Client: The target is the bacterial PTS sugar transporter subunit IIA.

Target sequence: MNLSEFMKEELIFLNVHVKDKEDLFKHIVDSMAEYRLIEEPASFLEELMQRENKASTFIGRGIALPHTRTLYVESPIIAFARLDNPISFSQNPQDAVRLVFLMGTPKSDPNTYLKILADLCAQLRDNDFRDQLMNVEERKQVLRMLAN

Starting binder: SLSEENFSEEELSLLDIAIFRVIVNLFRGPLKGKEERLKESYEVARKYLREKGASEEVLDLADEYVEVILQ

This is the structural model for those sequences.
């Protein structure tokens, strides 16, 4: 599927420096609110933290997929962040994260949520794709990589 | 299409956690035998849901989730 349809260039962050996952989520959510892409930003941030705290969204290979199925978006929204400093999304410090896809999806559309998640994971299995994400210097190139 | 109108937030949260673990196991494992490994990982997740007290309706919804993932 074309995942770039759910992404905005303004929600692509290539040089993120944050102290922990809550700091990262707030950074992204503040940007979503600035561009009027979500409703109730504090509630949306709380949902993301609650989901993450119940069970880490770390999937391996330096990647986390924080997410919430929510009333606070009209359509699926995906943000991408590459971290300059790795941070842990779990209690295991060996589970350091460099690549983050943060998403909000409408509660009314679980099918699209599942398809996004499955497709994103399938693309992230590819070593060359992950290497390209680690080295990309332009936000628009990220959109082109996910436009397939 | 999936219908979630009759499920509590706690039921849907438990379901998301269980299904996300299935997807993570598929992400980490080899591509060879992927569909069979998904089904095996899902059977473990289904058992987990039962142990947490999930209703048959929640388990039916979980089956539908896996069918969407396999498409």
């Amino acid at each position: 599927m074309n995942l770039s349809e759910f992404m905005k260039e303004e929600l692509i962050f290539l040089n993120v420096h944050v102290k922990d996952k809550e700091d990262l989520f707030k950074h992204i959510v503040d940007s979503m609110a600035e561009y009027r892409l979500i409703e109730e930003p504090a509630s949306f941030l709380e949902e993301l933290m609650q989901r993450e705290n119940k069970a880490s969204t770390f999937i391996g290979r330096g990647i986390a997929l924080p997410h919430t199925r929510t009333l606070y978006v009209e359509s699926p929204i995906i943000a991408f962040a590459r971290l300059d400093n790795p941070i842990s999304f779990s209690q295991n410090p060996q589970d350091a994260v460099r690549l983050v896809f943060l998403m909000g999806t409408p509660k009314s559309d679980p099918n699209t949520y599942l398809k996004i998640l499955a497709d994103l994971c399938a693309q992230l299995r590819d070593n060359d794709f992950r290497d390209q994400l680690m080295n990309v210097e332009e936000r628009k190139q990220v959109l082109r990589m996910l436009a397939n | 299409s999936l219908s979630e109108e009759n499920f509590s937030e706690e039921e849907l949260s438990l379901l998301d956690i269980a299904i996300f673990r299935v997807i993570v196991n598929l992400f980490r494992g080899p591509l060879k035998g992927k569909e069979e490994r998904l089904k095996e990982s899902y059977e473990v997740a289904r058992k987990y849901l039962r142990e947490k007290g999930a209703s048959e309706e929640v388990l039916d919804l979980a089956d539908e989730y896996v069918e969407v993932i396999l498409q």

Consultant: All structures and binding outcomes here are computed predictions, with nothing measured experimentally.

Client: Do the binder substitutions Asp16→Glu and Val68→Ile together strengthen or weaken the complex?

Consultant: They are predicted to weaken it greatly. In the binder's first helix, Asp16 forms a salt bridge with target Arg51 and hydrogen bonds to target His67 and Tyr113. The longer Glu keeps these except the Tyr113 bond. In the third helix, Ile68 meets target Ala118, leaving Val68's target neighbours Asn111, Leu114 and Lys115. Either substitution could be responsible, and neither is kept.

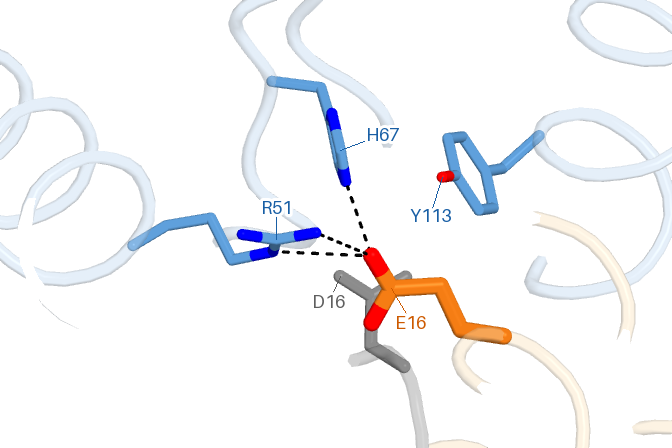
Asp16→Glu, with the old side chain gray, the new one orange, and target Arg51, His67 and Tyr113 blue. Only one of the repeated predictions is pictured each time, with dashes for its possible hydrogen bonds; the discussion ignores those that don't recur across predictions.

Client: With Leu2→Ser and Asp16→Glu, is the variant a stronger or weaker binder than the parent sequence?

Consultant: A much weaker one, as modelled. Leu2, in the opening loop, rests against target Pro110 and Asn111, whereas the small, polar Ser finds no lasting partner. Glu16 retains Asp's polar bonds, but the binder shifts, losing the salt bridges from its Glu4 to target Arg69 and its Glu9 to target Lys107. The two effects cannot be separated, and the parent stays.

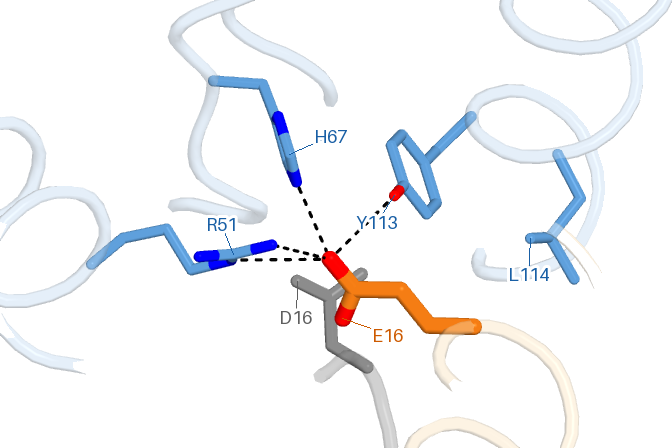
Asp16→Glu beside target Arg51, His67, Tyr113 and Leu114.

Client: Tell me whether Asp16→Asn affects binding.

Consultant: It doesn't appear to in this prediction. The neutral Asn gives up target Arg51, His67 and Tyr113 and hydrogen bonds to target Arg69 instead. That new bond may compensate, but the substitution is not adopted.

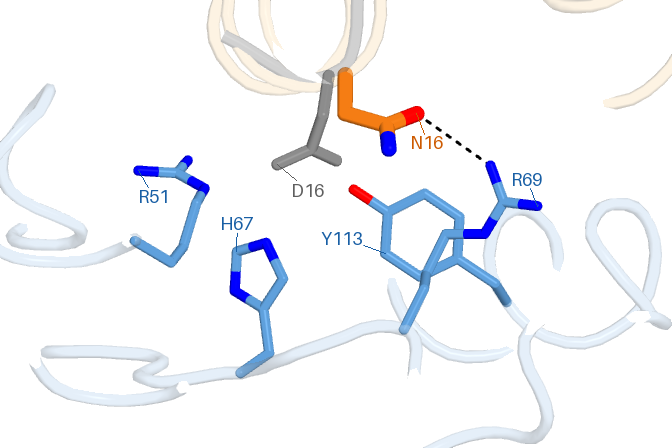
Asp16→Asn with target Arg51, His67, Arg69 and Tyr113.

Client: Would the Glu4→Asp variant bind less well than the parent?

Consultant: Yes, less well, by prediction. Glu4 reaches from the opening loop to target Arg69 and Pro110, while the shorter Asp holds neither. The binder shifts, and its Glu9 takes over the salt bridge to target Arg69. Shorter reach may matter in this pose, so Glu4 remains.

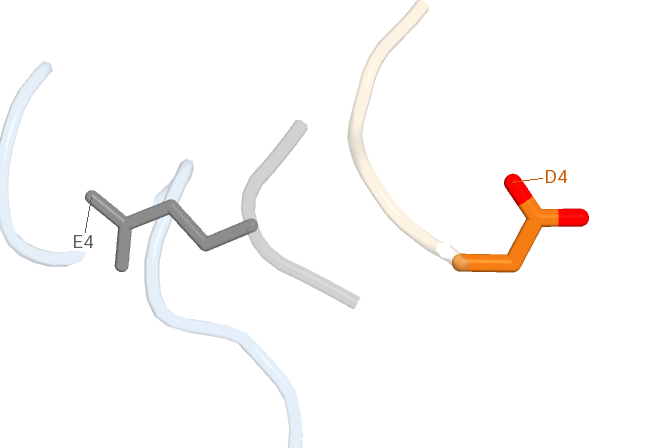
Glu4→Asp, with the old binder laid onto the new pose.

Client: Do Leu31→Ile and Leu70→Asn weaken or strengthen the binder's grip?

Consultant: They strengthen the predicted grip. Leu31, in the loop after the first helix, leans on target Arg125, which Ile only grazes. Position 70, in the third helix, has no stable target contact as either residue. The contacts don't explain the gain, and neither substitution can take sole credit. Both enter the parent sequence.

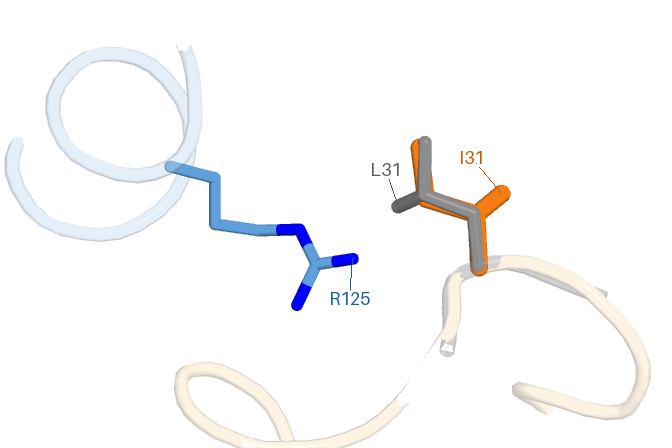
Leu31→Ile near target Arg125.

Client: What do Phe27→Glu and Arg28→Tyr do to the strength of the complex?

Consultant: They leave its computed strength about the same. Near the end of the first helix, Phe27 lies against target Ile59, Gly60, Arg61, Cys121, Leu124 and Arg125. Glu27 sits instead by target Ala118, Cys121 and Ala122. Meanwhile Tyr28, replacing an Arg bonded to the backbone of target Ile59, covers much of Phe's former patch and bonds to the backbone of target Gly60. One aromatic ring seems to stand in for another. The parent is unchanged.

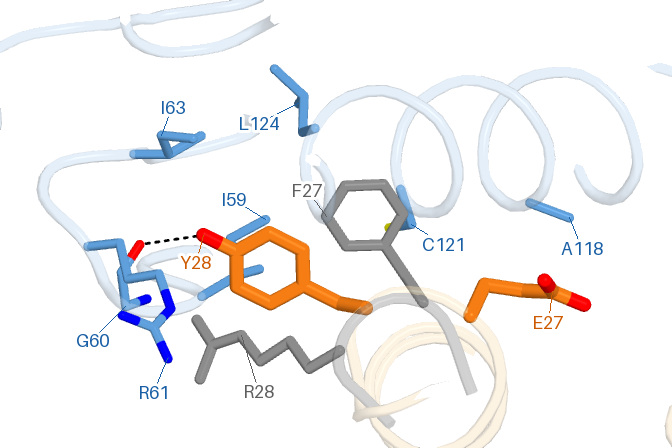
Phe27→Glu and Arg28→Tyr by target Ile59, Gly60, Arg61, Ile63, Ala118, Cys121 and Leu124, with the old binder laid onto the new pose.

Client: Which describes the Asp16→Thr variant, stronger than the parent or weaker?

Consultant: Far weaker, according to the prediction. Thr touches target Tyr113 but makes neither Asp's salt bridge to target Arg51 nor its hydrogen bonds. Short and uncharged, it apparently offers this polar site nothing in exchange. Asp16 stays.

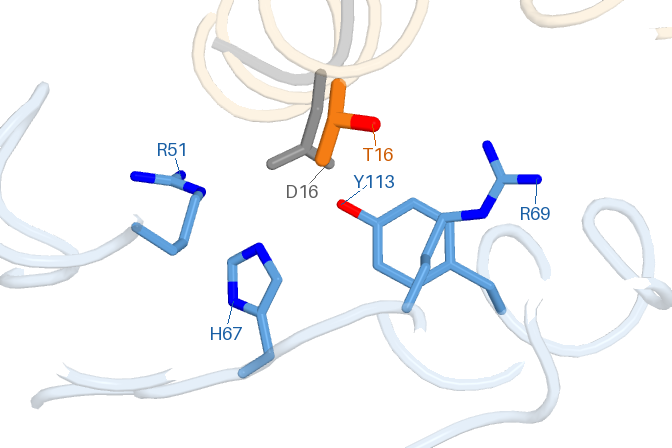
Asp16→Thr with target Arg51, His67, Arg69 and Tyr113.

Client: Does Glu4→Asp affect binding in the parent that carries Ile31 and Asn70?

Consultant: It isn't predicted to. This time Asp preserves both the salt bridge to target Arg69 and the contact with target Pro110. The shorter acid can evidently reach, so its earlier cost may depend on the pose. With no gain, the parent keeps Glu4.

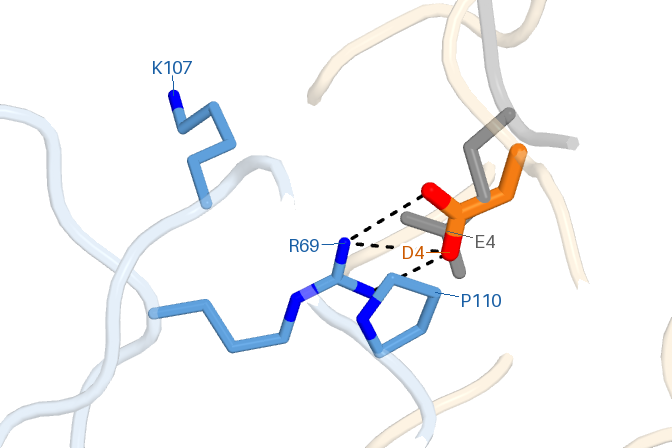
Glu4→Asp with target Arg69, Lys107 and Pro110.

Client: Would a variant with Phe27→Arg and Val68→Ala bind less well?

Consultant: Yes, it is expected to bind far less well. Arg27 meets only target Cys121 and Ala122, abandoning most of Phe's patch with no ring to replace it. Ala68 merely brushes target Asn111 and Leu114, where Val sat against target Leu114 and Lys115. Lost nonpolar contact at either site could contribute, and both substitutions are dropped.

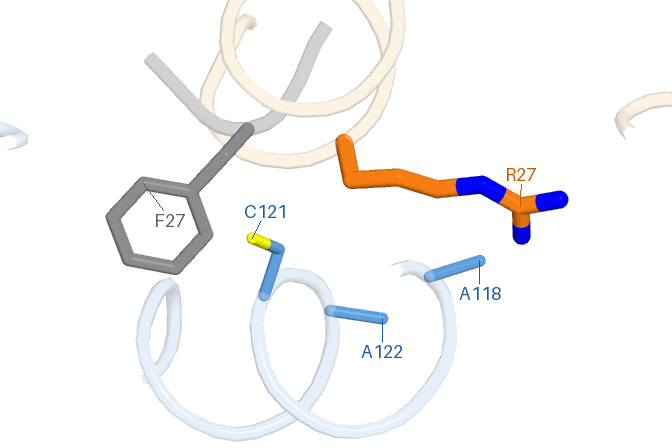
Phe27→Arg by target Ala118, Cys121 and Ala122, with the old binder laid onto the new pose.

Client: Does Phe27→Val on its own loosen or tighten the grip?

Consultant: It loosens the modelled grip. Val keeps the backbone hydrogen bond to target Arg125, but its side chain reaches only target Cys121 and Ala122. Being hydrophobic seems insufficient without the size to span from target Ile59 to Leu124. Phe27 is retained.

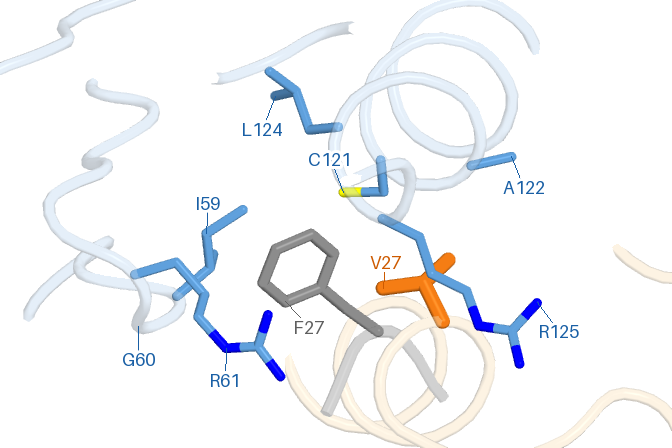
Phe27→Val with target Ile59, Gly60, Arg61, Cys121, Ala122, Leu124 and Arg125.

Client: Do Gly29→Glu and Tyr65→Trp strengthen or weaken the complex?

Consultant: They weaken it, as computed. Gly29, just past the first helix, makes a backbone hydrogen bond to target Arg125 that Glu loses, perhaps because the loop needs glycine's flexibility. In the third helix, Trp65 touches target Arg69, Pro110 and Leu114 but lacks Tyr's hydrogen bond to that arginine. Either loss could matter, and neither substitution goes forward.

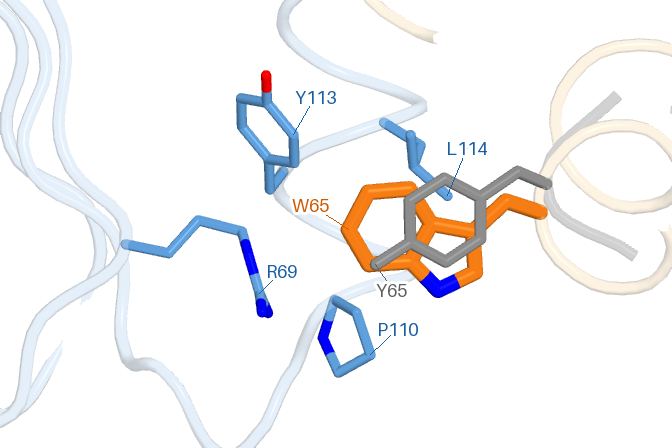
Tyr65→Trp with target Arg69, Pro110, Tyr113 and Leu114.

Client: Is the variant with Pro30→Ile and Val68→Ala a stronger binder or a weaker one?

Consultant: A much weaker one, by prediction. The loop residue Pro30 only skims target Arg125, and Ile has no regular partner. Ala68 again gives up Val's snug fit against target Leu114 and Lys115. Removing proline may also reshape the loop, since binder Leu26 loses its backbone bond to target Arg125. The blame cannot be divided, and the parent stands.

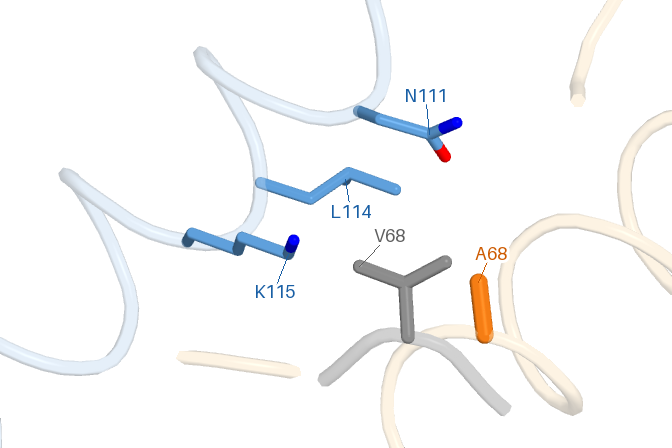
Val68→Ala beside target Asn111, Leu114 and Lys115.

Client: Tell me whether Ile23→Val changes how well the binder binds.

Consultant: It seems to: predicted binding improves. Both side chains sit in the first helix against target Leu117 and Cys121, and binder Asp16 now also nestles against target His67. The smaller Val may let the helix settle closer, though that is an inference. Val23 joins the parent sequence.

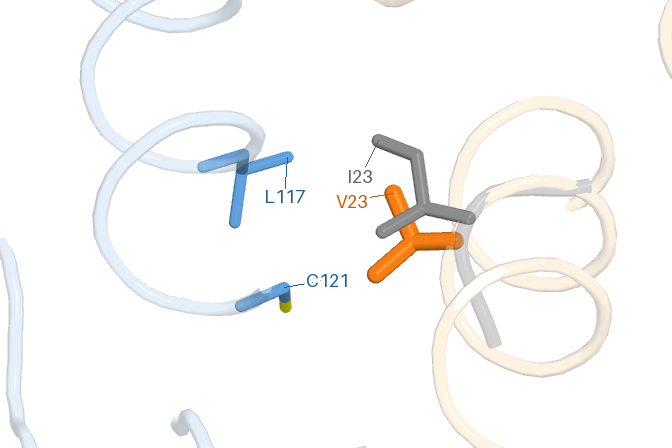
Ile23→Val against target Leu117 and Cys121.

Client: Would Asp16→Asn make this parent bind less well?

Consultant: Yes, less well in the model. Asn again loses Asp's bonds to target Arg51, His67 and Tyr113, and now only brushes target Arg69 and Tyr113. The hydrogen bond that may have compensated earlier is absent, suggesting that Asn is an unreliable substitute. Asp16 remains.

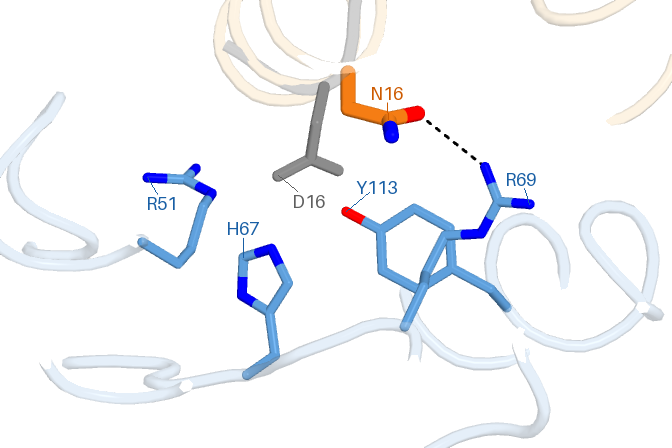
Asp16→Asn with target Arg51, His67, Arg69 and Tyr113.

Client: Do Ser3→Asn and Ala45→Thr weaken or strengthen the grip?

Consultant: Neither, the predicted grip is essentially unchanged. Position 3 in the opening loop and position 45 in the second helix make no sustained target contact before or after, which probably explains the tolerance. They are not carried forward.

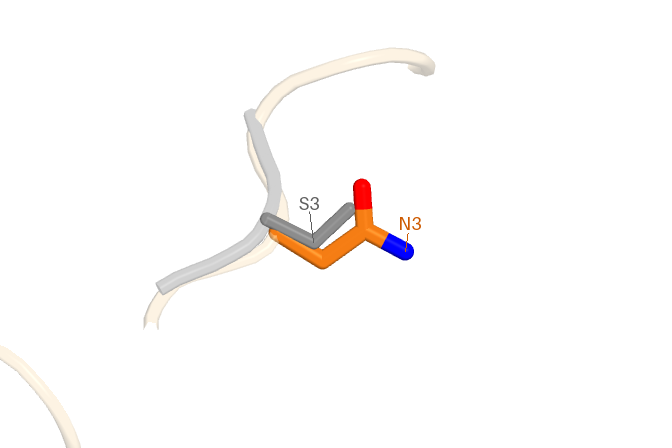
Ser3→Asn in the binder.

Client: Does Ser8→Thr strengthen or weaken the complex?

Consultant: It does neither, as computed. This loop position precedes the first helix, and neither Ser nor Thr engages the target steadily, so the added methyl group presumably has little to act on. The parent keeps Ser8.

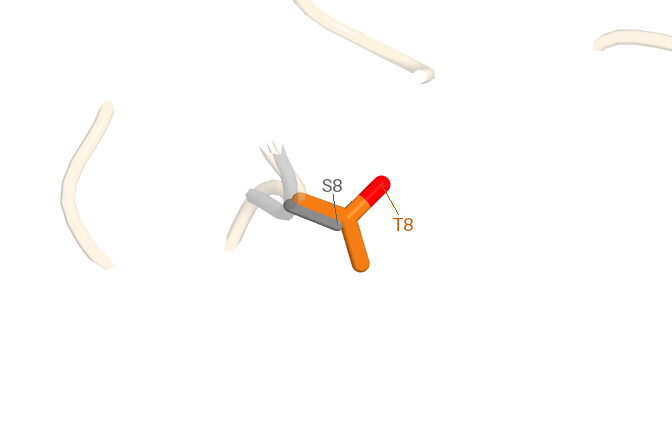
Ser8→Thr in the binder.

Client: Which design comes out best overall?

Consultant: The one carrying Ile23→Val, Leu31→Ile and Leu70→Asn. It is predicted to bind far better than the starting binder, with a confidently modelled interface.

Final sequence: SLSEENFSEEELSLLDIAIFRVVVNLFRGPIKGKEERLKESYEVARKYLREKGASEEVLDLADEYVEVINQ

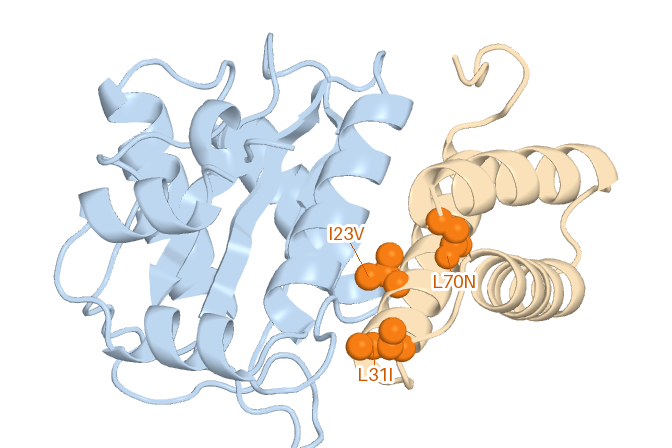
The final complex, with the target pale blue, the binder pale orange and the side chains that differ from the start as orange spheres.

Client: What does this target want from a binder?

Consultant: The predictions favor a first helix with both a polar anchor and a nonpolar face. Binder Asp16 supplies the anchor at target Arg51, His67 and Tyr113. Binder Phe20, never varied, lies against target Thr57, Ile59, Leu65, His67 and Leu117, and Val suits position 23 better than Ile. The patch between target Ile59 and Leu124 favors a large aromatic ring, supplied by binder Phe27 or apparently by Tyr28 when paired with Glu27.

Around that helix, the favored design has an acid at position 4 for target Arg69, Leu2 against target Pro110, Gly29 bonding to target Arg125, and Tyr65 and Val68 against target Leu114. It also carries Ile31 and Asn70, whose joint benefit is unexplained.

The predictions argue against Thr or Asn at binder position 16 and against shrinking Phe27 to Val. Glu16, Ala68 and replacements of Leu2, Gly29, Pro30 or Tyr65 also warrant caution, although each accompanies another substitution and its own cost is unknown.